# A minibinder against a TUDOR domain-containing protein

Our target is the hypervirulence associated protein TUDOR domain-containing protein from Alphaproteobacteria.

Target sequence: MTHTLKPGTDVSWRWGAHRAKGRVEQVFTQPVSRTIKGTRVRRNASPEKPAYLVTQPNGGYALKSHSELERLQ

Starting minibinder: SAEFEGLSATTLLNKMIVIAQAVEGLEKDEESEESRQSMREYRAKMARIFPHFLRALRASTASNKAEMLEKGLDLRSKVMRGAQ

Predicted complex (target, then binder):
Amino acid sequence: MTHTLKPGTDVSWRWGAHRAKGRVEQVFTQPVSRTIKGTRVRRNASPEKPAYLVTQPNGGYALKSHSELERLQ
Amino acid sequence: SAEFEGLSATTLLNKMIVIAQAVEGLEKDEESEESRQSMREYRAKMARIFPHFLRALRASTASNKAEMLEKGLDLRSKVMRGAQ
């Protein structure tokens, strides 16, 4: 069983040589899509492999699969 | 496209980052007609945005222009990998 992250959890993820940070806003256990910065982003979420809408400090959003995220302490 | 005109190099780079991340997610999914169509759309969008990014970067006074160019080229390469 997947250890699903709760709304409000602080997370990080990689992009290139950098790490981004954000906070889980919403959890999805079914396929999901959102328009982010003018581009439709999709994640094929399931109960076993959930996805998350994440809010960044600058007000931006990311749509990420569980496997793309690292929980921050 | 009018969507990209007048946008800063940073704004366009951030959009390119999202396109690349969307492509990365699709590459992990099982191949489908829907995923192939999405990939074509992402590649088309990258092809449209990249000239605007270069134009905006050329006009920028930012001290990190070389770093931004390198990042933009890498993002385009990731999105275009395997394209016809």
């Amino acid at each position: 069983m997947t250890h699903t992250l709760k709304p409000g959890t602080d997370v990080s993820w990689r992009w290139g040589a950098h790490r981004a940070k954000g906070r889980v806003e919403q959890v999805f256990t079914q396929p999901v899509s959102r328009t982010i910065k003018g581009t439709r982003v999709r994640r094929n979420a399931s109960p076993e492999k959930p996805a998350y809408l994440v809010t960044q400090p600058n007000g931006g959003y990311a749509l990420k699969s569980h496997s793309e995220l690292e929980r921050l302490q | 496209s009018a969507e990209f005109e007048g946008l800063s190099a940073t704004t366009l780079l951030n959009k390119m980052i999202v396109i690349a991340q969307a492509v990365e997610g699709l590459e992990k999914d099982e191949e489908s007609e829907e995923s192939r169509q999405s990939m074509r759309e992402y590649r088309a969008k990258m092809a449209r945005i990249f000239p605007h990014f270069l134009r905006a970067l050329r006009a920028s006074t930012a001290s990190n222009k070389a770093e931004m160019l390198e990042k933009g080229l890498d993002l385009r390469s990731k999105v275009m990998r395997g394209a016809q």

Every structure here is predicted, and every change in binding is computed rather than measured.

## Along the target strand from T39 to R43

We begin with S38L, in the binder's second helix. Due to this mutation, the predicted interaction is greatly reinforced. The serine makes a hydrogen bond to target R42, and the leucine trades it for packing against the same residue. Remember that arginine has a long hydrocarbon stem beneath its charge: covering it is probably worth more than a hydrogen bond that water could also supply. This variant becomes the parent, the best design so far, on which we make the next mutation.

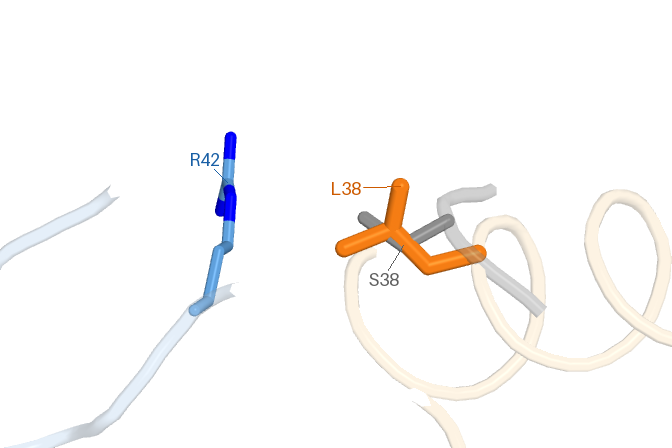
S38L beside target R42, with the old side chain in gray, the new one in orange and the target in blue. Throughout, dashed lines are the polar contacts of just the one model drawn; the text counts only contacts that most of the models share.

Now to helix 1. With I19Q in place, the target is predicted to be engaged less well than by the parent. The isoleucine only grazes target T39, whereas the glutamine hydrogen-bonds to it. But the pose shifts: binder Q21 and D29 gain contacts, while binder N14 and K15 let go of target K37, and binder V18 leaves target I36. The gains apparently fail to repay those losses, so I19 stays.

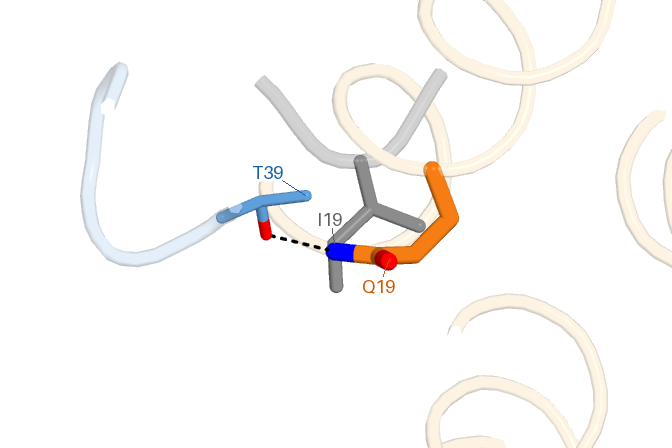
I19Q beside target T39.

Predicted binding, given G25D, drops steeply. This helix 1 glycine lies lightly against target R42 and R43, and with aspartate there, no reliable bound arrangement emerges. You might expect an acid to suit two arginines. A likely reading is that the helix passes too close to leave room for it. We keep the glycine.

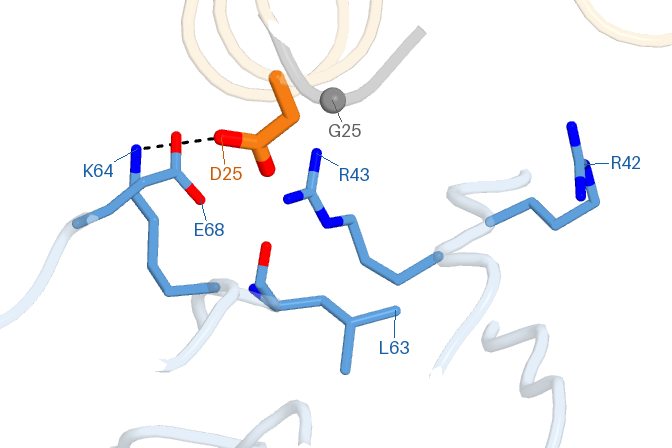
G25D among target R42, R43, L63, K64 and E68.

Engineered into the parent, A22V loosens modelled binding by a wide margin. Both residues pack from helix 1 against target V41, but with valine the binder sits differently. It gains contacts with target G38 and W15, while binder N14 and K15 lose target K37, and binder I17 loses target W15. The branched side chain seems too bulky for a spot that alanine fits, and we leave it behind.

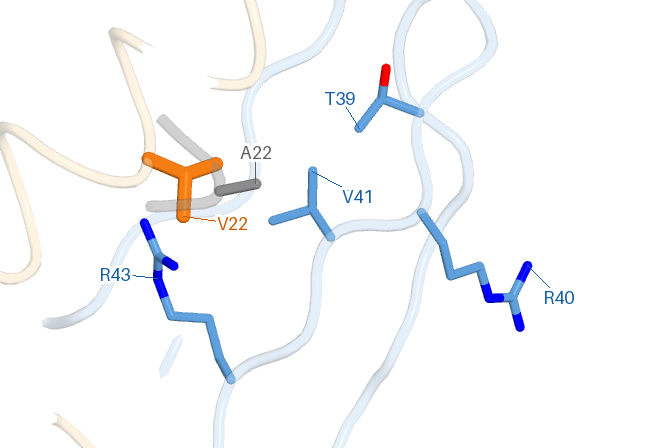
A22V with target T39, R40, V41 and R43.

After D29E, the binder is expected to hold the target more tightly than the parent does. In the loop following helix 1, the aspartate hardly reaches target N44. Glutamate packs against that residue and forms a salt bridge with target R42. The charge is the same, so the extra reach of one methylene is the likely benefit. D29E joins S38L in the parent.

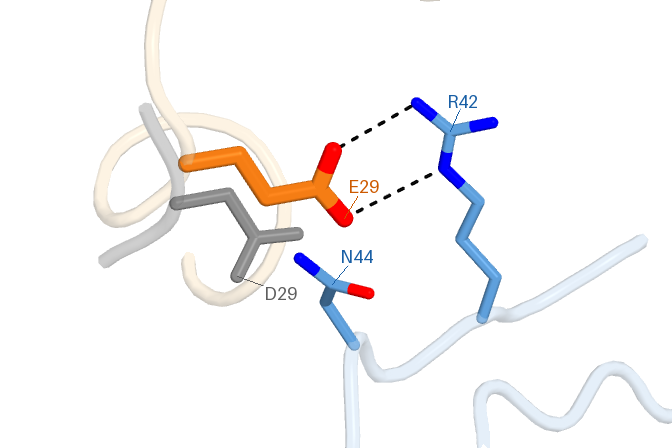
D29E with target R42 and N44.

## Near target E68 and G16

The next step is E24Q, and due to it the computed interaction is undermined. The helix 1 glutamate sits near the like charge of target E68. Glutamine removes that charge and only brushes target R14, K64 and E68, while binder I19 settles against target T39. Relieving a repulsion ought to help, so the contacts do not explain this result. E24 stays.

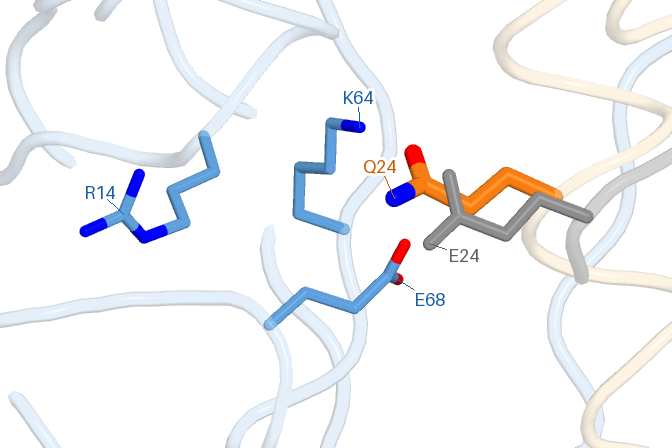
E24Q near target R14, K64 and E68.

With K78V in place, in helix 3, the modelled binder engages the target better than the parent does. Neither lysine nor valine does more than skim target G16. The changes appear elsewhere: binder Q21 gains hydrogen bonds to target W13 and K64 and packs against target W15, and binder E24 is no longer close to target E68. The benefit is presumably indirect, through the seating of helix 1. We carry K78V forward.

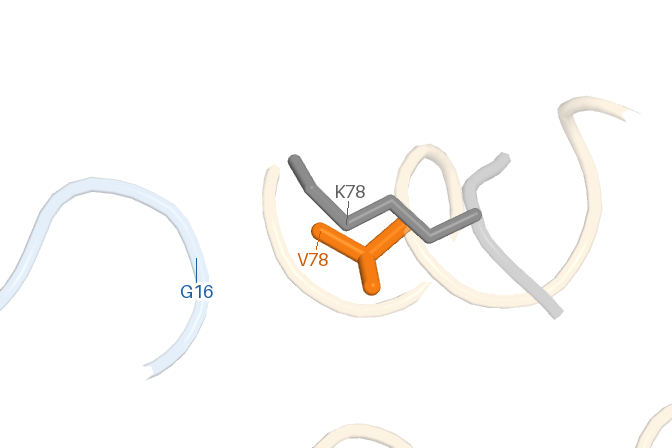
K78V near target G16.

## The target loop at K37

Given N14E, predicted binding stays about level. The asparagine, on helix 1, rests against target K37, and glutamate keeps that contact while adding a salt bridge. A charge pair may earn little more than it costs to strip water from its partners. The parent is unchanged.

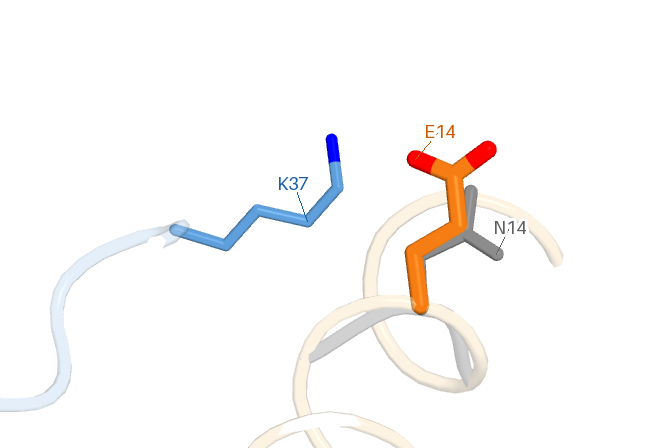
N14E beside target K37.

Built into the same parent, N14M roughly preserves computed binding. Methionine also lies against target K37. So an amide, an acid and a hydrophobic chain all perform alike, which suggests that this contact is not fussy about chemistry. We keep N14.

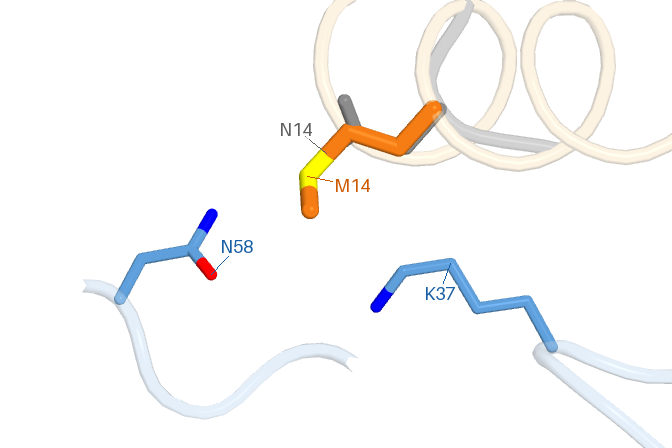
N14M with target K37 and N58.

## Target W15 and V41

After L75A, the binder is predicted to grip the target more tightly than the parent does. The helix 3 leucine packs against target W15, and alanine gives up most of that contact. In return, binder E70 and D74 both hydrogen-bond to target H18, and D74 packs against it too. A smaller side chain plausibly lets helix 3 approach that target loop. L75A enters the parent.

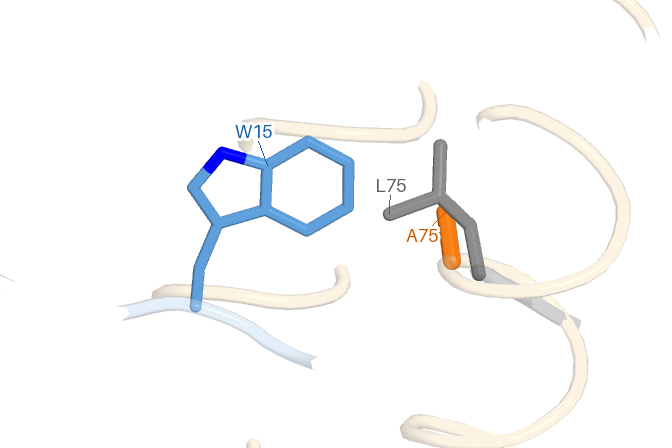
L75A beside target W15.

Now A22V again, on this updated parent. Due to the mutation, the modelled interaction is severely undermined. Valine still meets target V41, but the backbone hydrogen bond between binder Q21 and target R43 goes. Binder E29 also loses its salt bridge to target R42 and its hydrogen bond to the backbone of target N44. Different contacts suffer this time, yet both steps fit the idea that extra bulk here unseats helix 1. Alanine stays.

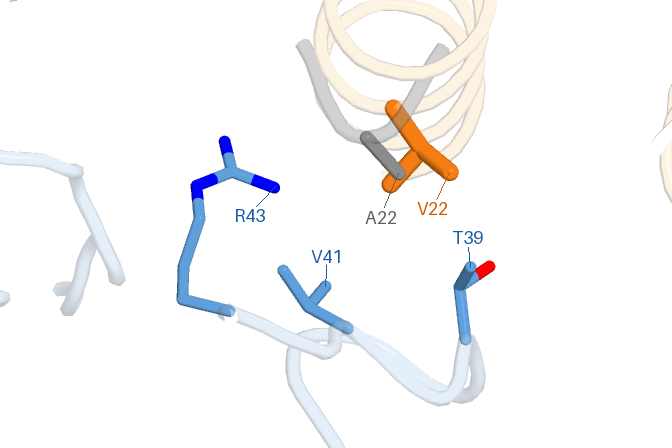
A22V with target T39, V41 and R43.

## Target H18, target E68 and the surrounding binder surface

With A59R in place, the target is expected to be engaged about as well as by the parent. Neither residue at this helix 2 position makes a lasting contact with the target, which is probably why so large a change in size and charge matters so little. We do not carry it forward.

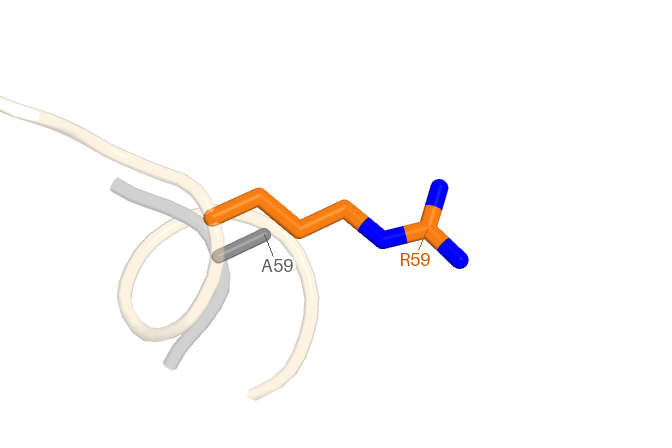
A59R, with no target residue close enough to draw.

Computed binding, given E70D, holds roughly steady. The shorter acid on helix 3 still hydrogen-bonds to target H18, so either length seems able to reach. The parent keeps its glutamate.

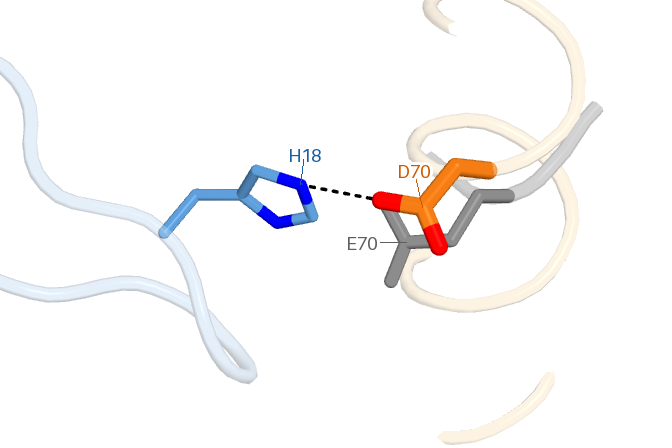
E70D beside target H18.

Introduced into the parent, E70M also leaves predicted binding much as it is. Methionine loses the hydrogen bond to target H18 and finds no stable contact in its place. Taking the two steps together, we can infer that this bond contributes little, perhaps because binder D74 also engages that histidine. E70 remains.

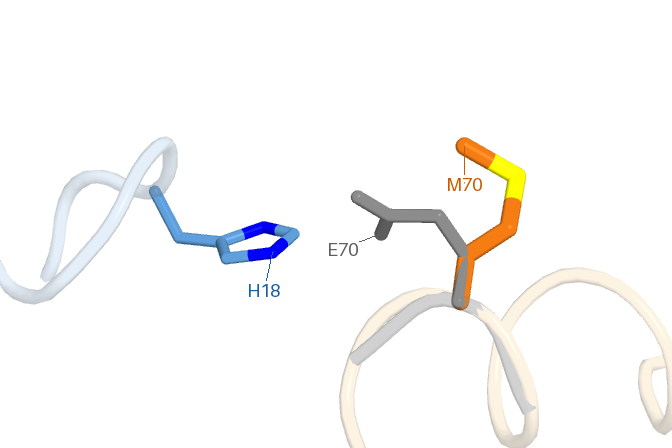
E70M near target H18.

After K28R, the modelled binder holds on about as tightly as the parent does. At the end of helix 1, the lysine leans on target E68. Arginine keeps that contact, packs against target S67, and hydrogen-bonds to both its side chain and its backbone. Those additions bring no clear gain, possibly because they only replace bonds to water. We stay with lysine.

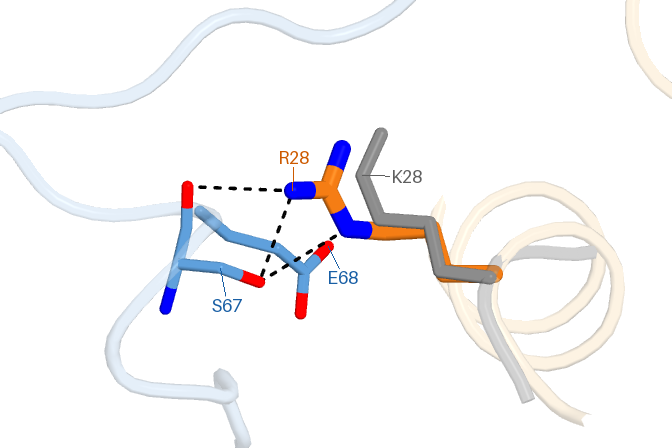
K28R with target S67 and E68.

The T61S mutation leaves the predicted interaction essentially undisturbed. This position lies in the binder loop between helices 2 and 3, where neither threonine nor serine keeps contact with the target, so the lost methyl group presumably goes unnoticed. The parent stands.

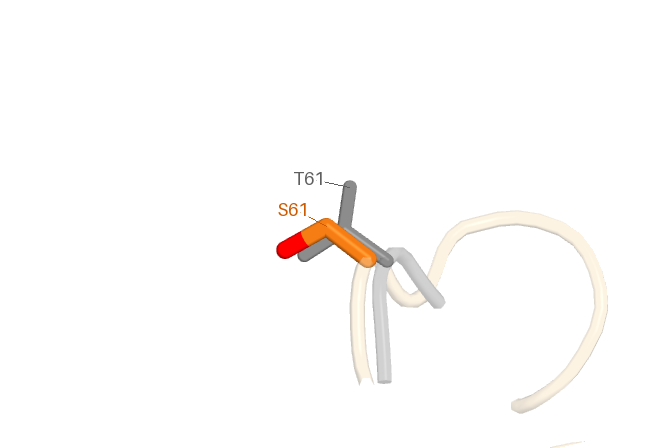
T61S, with no target residue near enough to show.

## The whole interface

The best design of the series is S38L/D29E/K78V/L75A. It is predicted to bind far better than the start, and its interface is modelled with confidence.

Final sequence: SAEFEGLSATTLLNKMIVIAQAVEGLEKEEESEESRQLMREYRAKMARIFPHFLRALRASTASNKAEMLEKGLDARSVVMRGAQ

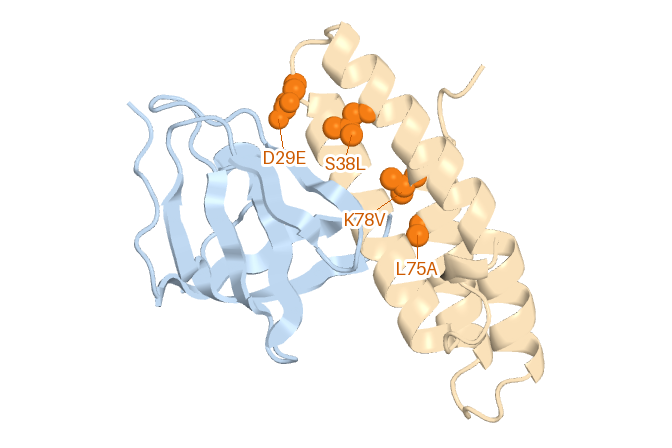
The final complex, with the target in pale blue, the binder in pale orange and the side chains that differ from the start as orange spheres.

So what does this target want? In the predictions, helix 1 carries much of the interface. Binder I17 packs against target W15, while binder V18, I19 and A22 line the target from I36 to V41. Binder Q21 hydrogen-bonds to target W13, R43 and K64. From helix 2, Y42 and K45 bond to the target backbone at R40 and G38, and from helix 3, K71 and D74 cover target W15 to H18. Of these binder positions, only 19 and 22 are varied here, so the case for the others rests on contacts alone.

Around target R42, the predictions favor a hydrophobic leucine at binder position 38 and the longer acid, glutamate, at 29. On helix 3 they favor smaller nonpolar residues, alanine at 75 and valine at 78. On helix 1 they favor keeping A22 and G25 tiny, and retaining I19 and E24. Binder positions 14, 28, 59, 61 and 70 tolerate the substitutions we have seen.

Above all, the predictions argue against valine at binder position 22 and aspartate at 25, and less strongly against glutamine at 19 or 24. And do not count on an added hydrogen bond or salt bridge by itself: how the helices sit against the target appears to matter more for predicted binding.